Student: Which surface of the target does this nanobody cover? The target is a bacterial type II toxin-antitoxin mRNA interferase toxin of the RelE/StbE family.

Its sequence is: MTRVDLSPIKKELYKLPSFIILKLYRWIDGVEKDGIEEMRKIPGFHDEPLKGKRSGTRSIRLNRSYRAIYSEHSENDLEIICIEEVNKHEY

The starting nanobody is: QVQLVESVGGLVQPGDSLRLSCAASGPTFDSYDFAWFRQVPGKEREFVSHIFWFGTALYADSVEGRFTISRDSAKRTVYLQMNTLAPEDTAAYYCAARSSDNIGRIFGGDYDSWGQGTLVTVSS

Predicted structure:
């Protein structure tokens, strides 16, 4: 069973454009329905591990500018995907 | 916990508009997210719209551009303005609420409180 934990970013959601919030929640729905391994197979999200001080986390792209950073935890039969950050990158 | 009461729905023609309201009783309206769901008998409940406590709204693709969710803190009421109604919009419509601390699924219906539902019929 997979659950997504938004606690780290819930108070920052108001800063995000609605289309980013929608994309994030659609990804969350997919993770909770199909599991993180199936969601990693979707090329458009560009799911990749991070290095350095963020080692042990992964990122997905919500669009060209926005990324979500997440970590994985396992407790018995429960997988918890924690959304740590949602960041905008300007080019 | 908040209690929710939807307005009376209606029978309308294709292309018509209808506005649903949902009165929310409780001490902390401003700390709740609200949503509308709908259900056709024999089918699974379907997400329609969600409005966060901070005012941002989300819509199902099937209603985007036609429906508008809004909230009025002074009246402690949530609205669903439904424009350009079509027969496929016929359903029982349910108002839902969750505390802003609730981080559960929006599309999956992880809400703390639900209204009794109100029938909207769009003639075919």
């Amino acid at each position: 069973m997979t659950r997504v934990d938004l606690s780290p970013i819930k108070k920052e959601l108001y800063k995000l454009p609605s289309f980013i919030i929608l994309k994030l929640y659609r990804w969350i729905d997919g993770v909770e329905k199909d599991g993180i391994e199936e969601m990693r197979k979707i090329p458009g999200f560009h799911d990749e591990p991070l290095k350095g001080k963020r080692s042990g986390t992964r990122s997905i792209r919500l669009n060209r500018s926005y990324r979500a950073i997440y970590s994985e935890h396992s407790e018995n039969d429960l997988e918890i995907i924690c959304i740590e950050e949602v960041n905008k990158h300007e080019y | 916990q908040v209690q929710l009461v939807e307005s009376v729905g209606g029978l309308v023609q294709p292309g018509d508009s209808l506005r649903l309201s949902c009165a929310a009783s409780g001490p902390t309206f401003d700390s709740y997210d609200f949503a509308w769901f709908r259900q056709v008998p024999g089918k699974e409940r379907e997400f329609v719209s969600h409005i966060f406590w901070f005012g941002t709204a989300l819509y199902a693709d099937s209603v985007e551009g036609r429906f508008t969710i809004s909230r009025d803190s002074a009246k402690r009421t949530v609205y669903l303005q439904m424009n350009t109604l079509a027969p496929e919009d016929t359903a029982a419509y349910y108002c839902a609420a969750r505390s802003s601390d609730n981080i559960g699924r929006i599309f999956g219906g992880d809400y703390d409180s639900w209204g009794q539902g109100t029938l909207v019929t769009v003639s075919s």

Tutor: It covers a mostly helical face, where target L13, Y14, I21, L22 and Y25 form a hydrophobic patch, accompanied by charged R3, D5, K10, R26, D29 and E32. The binder meets it mainly through CDR2 and CDR3. Numbering runs sequentially along each chain, without an antibody scheme. All structures and binding outcomes here are computed, not measured.

Student: What does the binder substitution F52Y do?

Tutor: It comes out far behind the starting design, our reference, in the prediction. F52 in CDR2 rests against target I21 and Y25, while the tyrosine design cannot be placed reliably. The added hydroxyl may be hard to accommodate in that greasy spot.

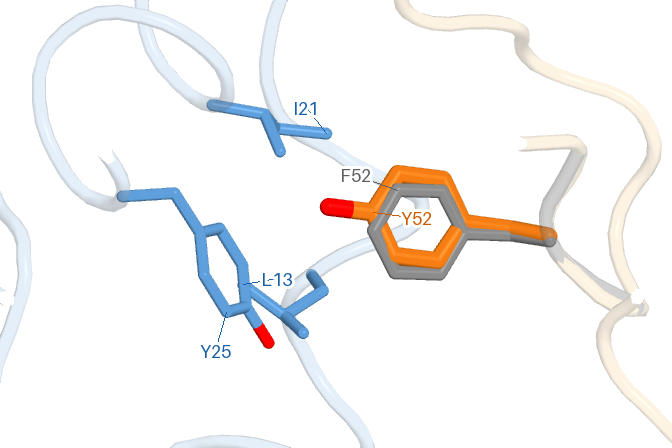
F52Y laid onto the earlier pose, with the old side chain gray, the new one orange, and target L13, I21 and Y25 blue. Only one of the repeated predictions is pictured each time, with dashes for its possible hydrogen bonds; the discussion ignores those that don't recur across predictions.

Student: And a small side chain there, F52S?

Tutor: That is a large predicted loss too, with no dependable pose. Serine probably leaves target I21 and Y25 uncovered. Both results suggest that this pose prefers a wholly nonpolar ring here.

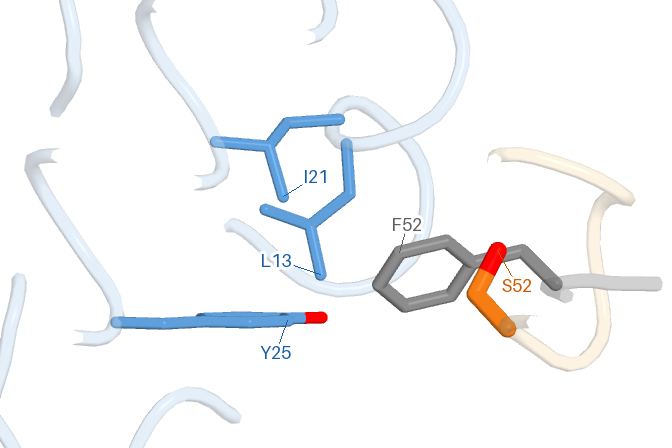
F52S beside target L13, I21 and Y25.

Student: What about F52Y together with S100E and F107M?

Tutor: The design ranks far worse. In the reference's CDR3, S100 grazes target K10 and F107 spreads over L22, Y25, R26 and D29. The new arrangement is uncertain, and since F52Y alone is already costly, we learn little about the other two.

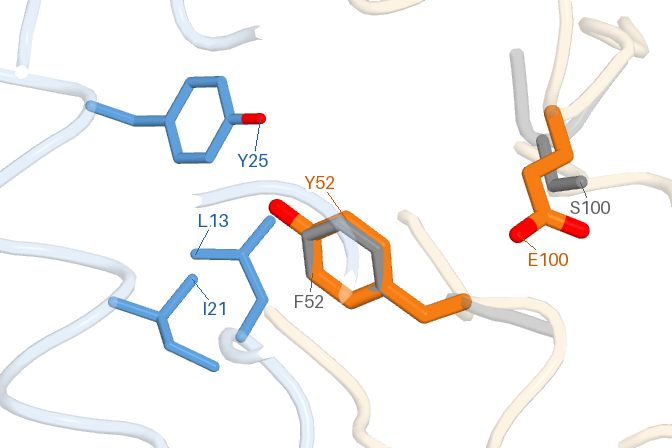
F52Y and S100E laid onto the earlier pose, with target L13, I21 and Y25.

Student: How does I103S in CDR3 fare?

Tutor: It ranks about level. I103 lies along target D5, L6, S7 and K10, and serine keeps only L6. The salt bridges from binder D61 to target R26 and binder R105 to target E32 also disappear. The contacts don't explain why this costs so little. The reference stays.

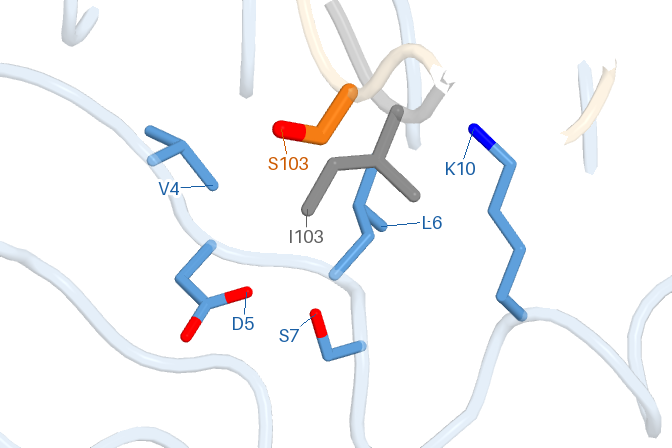
I103S beside target V4, D5, L6, S7 and K10.

Student: Suppose F54L comes with I103L?

Tutor: The calculation strongly disfavors the pair. F54 in CDR2 touches target L13, Y14 and I21, but leucine reaches only Y14. At binder position 103, leucine retains target L6, S7 and K10 and loses D5. Thinner coverage of the hydrophobic patch is a plausible cause, though neither substitution is isolated.

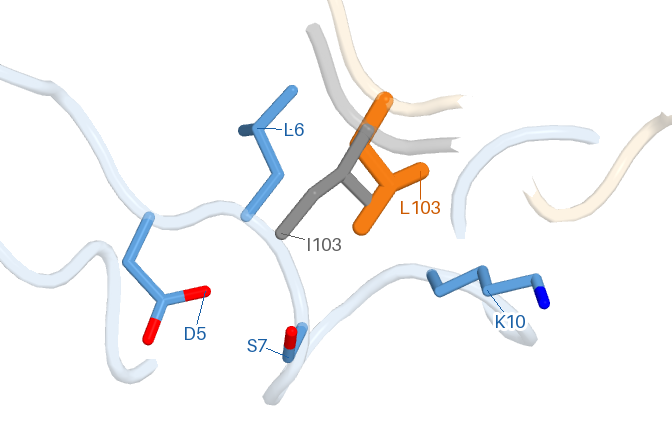
I103L beside target D5, L6, S7 and K10.

Student: And I103V by itself?

Tutor: The prediction is essentially unchanged, and valine is not kept. Like serine, it touches only target L6, so isoleucine's wider reach seems dispensable in this pose.

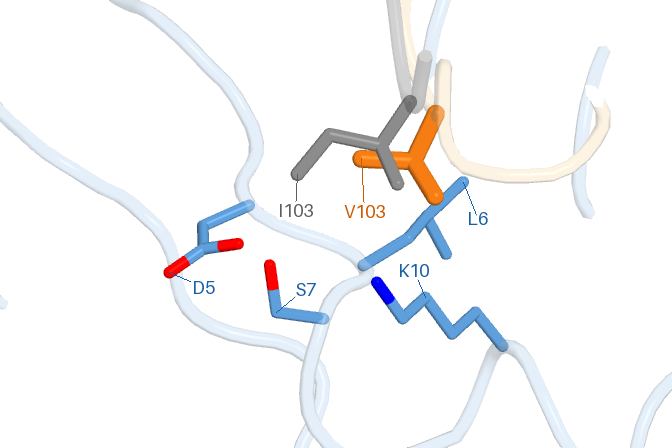
I103V beside target D5, L6, S7 and K10.

Student: What happens with F54R and R105N?

Tutor: They bring a large predicted loss, and the binder's placement becomes unclear. F54R puts a charge where a ring meets target L13, Y14 and I21. R105N removes the charge that pairs with target E32, though that charge also sits near the positive target R3. Either substitution could be responsible.

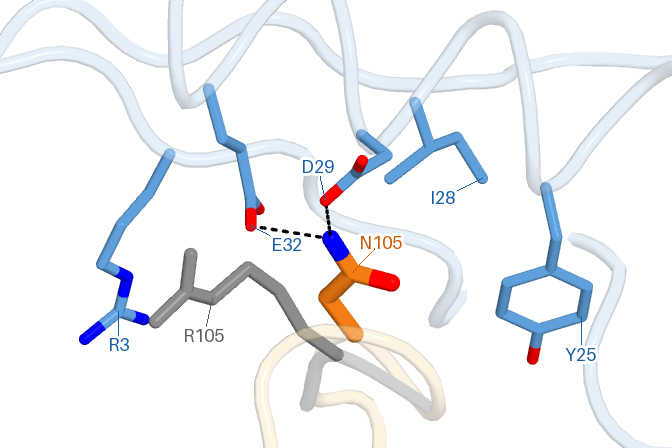
R105N beside target R3, Y25, I28, D29 and E32.

Student: How about I106L with F107P?

Tutor: That design falls far behind in the prediction, without a trustworthy pose. Both original residues touch target Y25, and F107 also reaches L22, R26 and D29. Proline removes the aromatic ring and restricts the backbone, so it may distort CDR3, but its effect cannot be separated from leucine's.

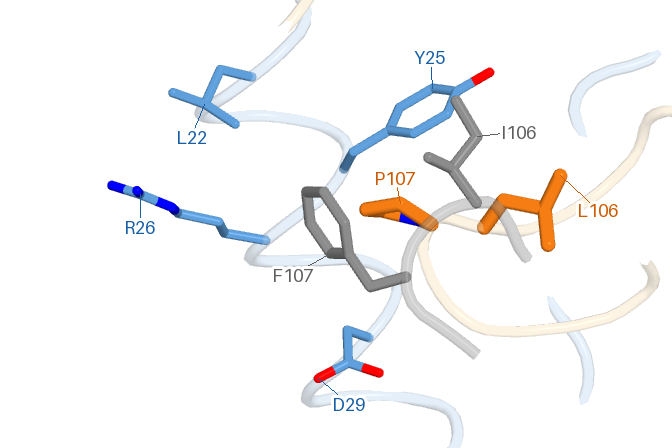
I106L and F107P beside target L22, Y25, R26 and D29.

Student: And F54Y with S100N?

Tutor: It ranks far worse, and no reliable complex emerges. Tyrosine adds a hydroxyl to the ring facing target L13, Y14 and I21, and burying one without a partner is costly. Asparagine near target K10 could also contribute.

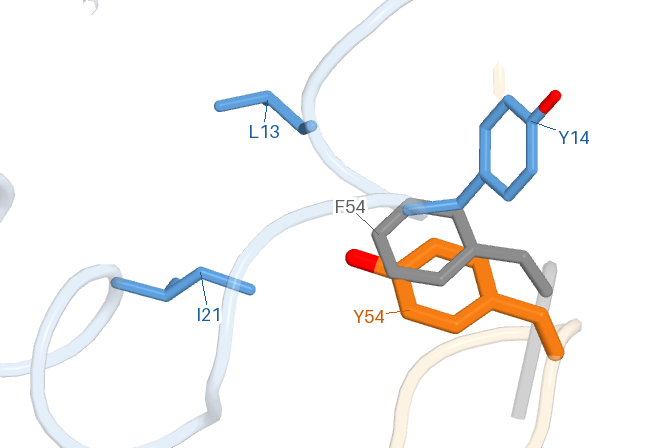
F54Y beside target L13, Y14 and I21.

Student: What does G104R do?

Tutor: It comes out ahead in the prediction and becomes the reference. Glycine only brushes target Y25, whereas arginine forms a salt bridge with target E32 and lies against R3, despite their like charges. Binder L58 also gains contact with target S18, and binder I103 gains a backbone hydrogen bond to target Y25. Together these apparently outweigh any repulsion.

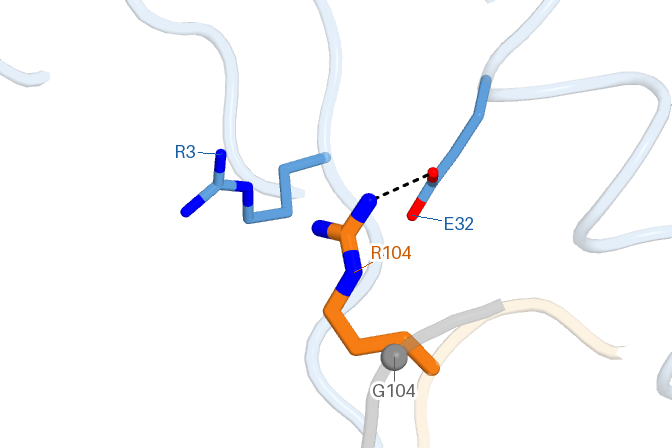
G104R beside target R3 and E32.

Student: From there, what about F54L, S100Y and F107N?

Tutor: The calculation heavily disfavors them and leaves the pose unresolved. The binder gives up rings facing target L13, Y14, L22 and Y25, while adding bulk near K10. Lost hydrophobic packing is a reasonable guess, but the blame cannot be divided.

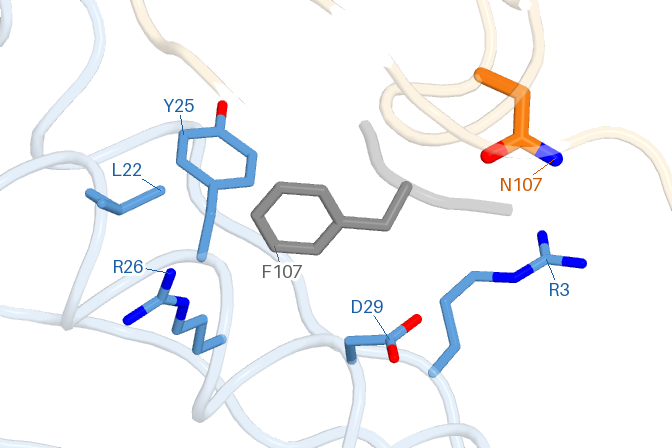
F107N laid onto the earlier pose, with target R3, L22, Y25, R26 and D29.

Student: How does I103Y compare?

Tutor: It ranks about the same, so isoleucine stays. Tyrosine preserves the contacts with target L6 and K10 and the backbone hydrogen bond to Y25, and adds hydrogen bonds to D5 and S7. Those may merely replace bonds to water, leaving little net benefit.

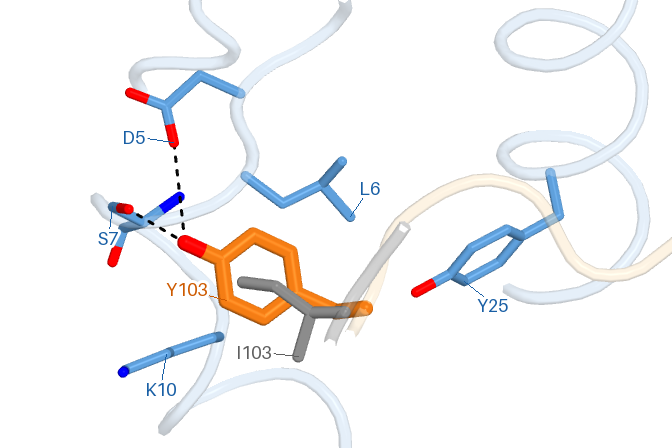
I103Y beside target D5, L6, S7, K10 and Y25.

Student: What about L58V with D110N?

Tutor: That is a predicted gain, and both enter the reference. L58 in CDR2 touches target S18, I21 and L22, while valine keeps only L22. Binder position 110 in CDR3 has no steady contact before or after, though binder S100 gains a backbone hydrogen bond to target K10. An indirect effect on the loop is possible, but the contacts don't settle which substitution helps.

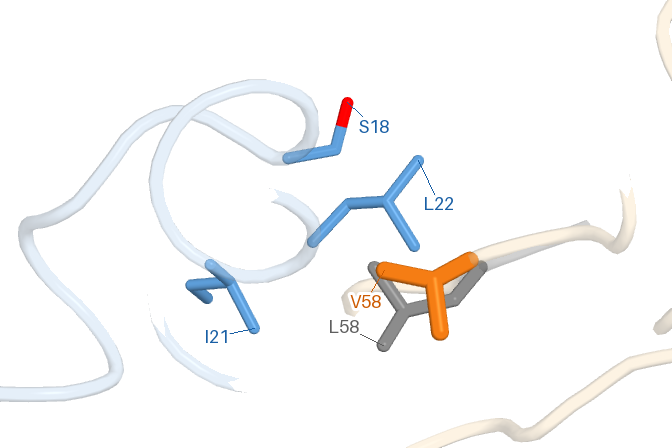
L58V beside target S18, I21 and L22.

Student: And V58L, restoring leucine, along with I106L and F107V?

Tutor: This design ranks better and becomes the reference, with a shifted pose. Where I106 touches only target Y25, L106 reaches L6, L13, Y25 and I28. V107 keeps just Y25 of the phenylalanine's partners, and binder L58 now spans target I21, L22 and Y25.

CDR2 settles differently too. Binder W53 trades target K10 for Y14, binder T56 hydrogen-bonds to target S18, and binder Y59 makes a backbone hydrogen bond to target Y25. Binder F52 leaves target I21 and Y25. The gain may come from this redistributed packing, and it belongs to the combination: I106L also appears in the disfavored design with F107P.

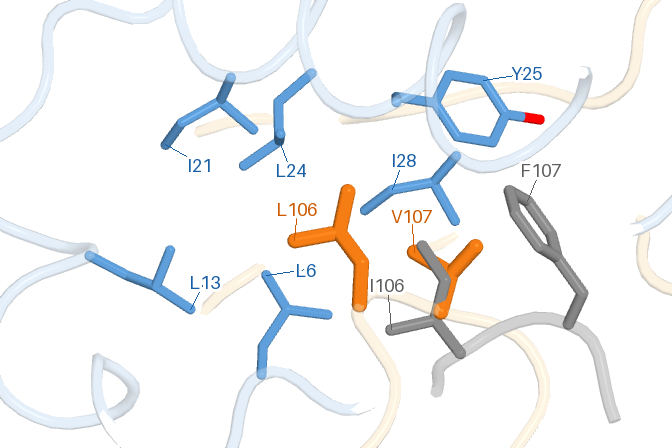
I106L and F107V, with the old binder laid onto the new pose, beside target L6, L13, I21, L24, Y25 and I28.

Student: What does I103L do on its own now?

Tutor: It produces a large predicted loss. I103 now sits against target K10 and L13, and with leucine the binder has no convincing placement. The shifted pose may demand isoleucine's particular branching. Serine, valine and tyrosine are tolerated before the shift, but that tolerance need not carry over.

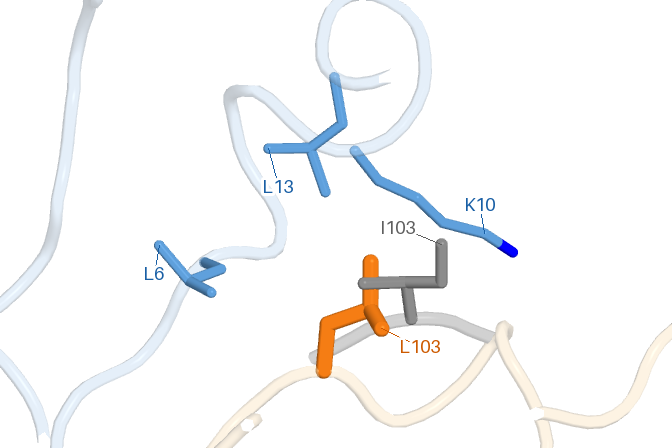
I103L beside target L6, K10 and L13.

Student: And L106M?

Tutor: It ranks far worse, with a pose too uncertain to interpret. L106 fits among target L6, L13, Y25 and I28. Methionine is also hydrophobic, but longer, unbranched and more flexible, which suggests that shape matters here.

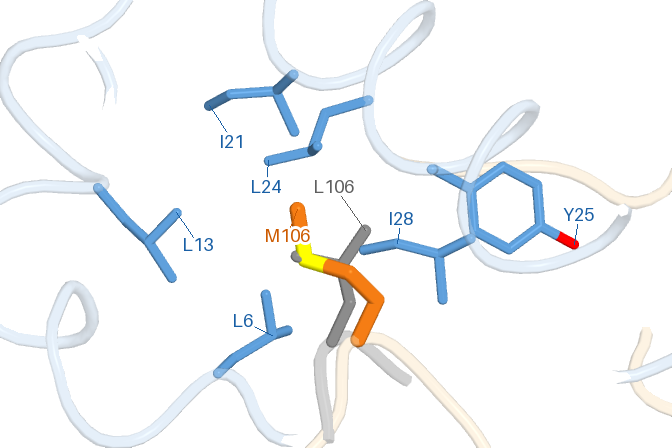
L106M beside target L6, L13, I21, L24, Y25 and I28.

Student: What about I103N with R105D?

Tutor: The pair comes out far behind in the prediction, and the pose moves. N103 touches target S7 instead of K10 and L13. D105 loses arginine's salt bridge to target E32 and lies against I28 and D29, with its negative charge near both D29 and E32. Binder F54 also loses target I21, and binder T56 its hydrogen bond to target S18. Some earlier contacts return, such as binder F52 with target I21, but repulsion and lost packing plausibly outweigh them.

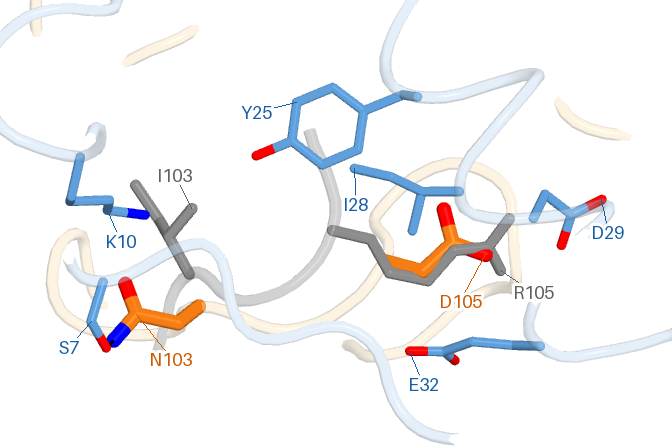
I103N and R105D, with the old binder laid onto the new pose, beside target S7, K10, Y25, I28, D29 and E32.

Student: And F54A, I103T and R105S together?

Tutor: They are strongly disfavored by the calculation, which finds no credible arrangement. Alanine removes the ring facing target L13, Y14 and I21, threonine adds polarity beside L13, and serine cannot form the salt bridge to E32. Any of these could contribute.

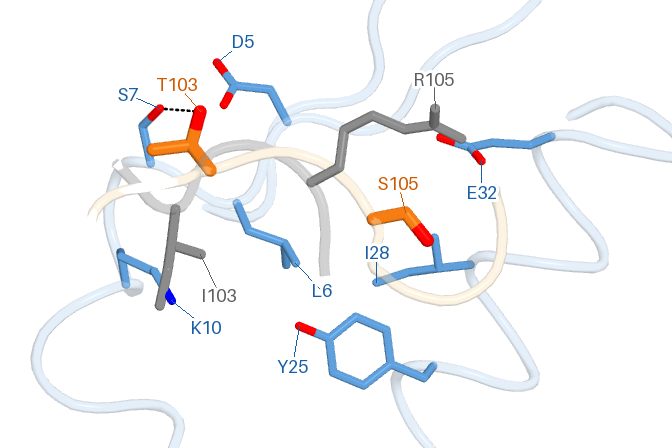
I103T and R105S beside target D5, L6, S7, K10, Y25, I28 and E32.

Student: Which design is best overall?

Tutor: The one carrying G104R, I106L, F107V and D110N, with position 58 back at leucine. It ranks far better than the start, and its interface is predicted with confidence.

Its sequence is: QVQLVESVGGLVQPGDSLRLSCAASGPTFDSYDFAWFRQVPGKEREFVSHIFWFGTALYADSVEGRFTISRDSAKRTVYLQMNTLAPEDTAAYYCAARSSDNIRRLVGGNYDSWGQGTLVTVSS

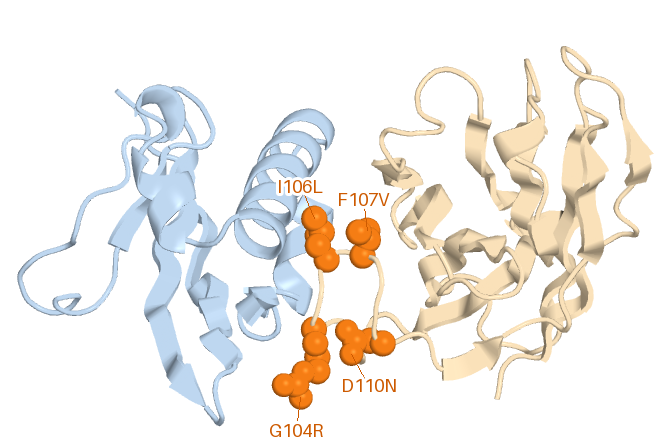
The whole final complex, with the target pale blue, the binder pale orange, and side chains that differ from the start as orange spheres.

Student: So what does this target want from a binder?

Tutor: The predictions favor closely fitted nonpolar side chains over its hydrophobic patch. Binder F54 covers target L13, Y14 and I21, binder L58 covers I21, L22 and Y25, and binder L106 sits among L6, L13, Y25 and I28, with a small valine next door at 107. In the final pose, isoleucine is preferred to leucine at 103, and leucine to methionine at 106.

Around that patch they favor complementary charges. In the final complex, binder R104 pairs with target D5, rather than its earlier partner E32, and makes a backbone hydrogen bond with target L6. Binder R105 pairs with target E32, and the binder's framework D61 and E64 pair with target R26.

They disfavor tyrosine or serine at binder position 52, at least in the starting pose. Every design replacing F54 or R105 also falls far behind, as does the one with proline at 107, although these always come with other substitutions. The cautious course is to keep that ring and that positive charge, and to avoid placing an acidic side chain beside target D29 and E32.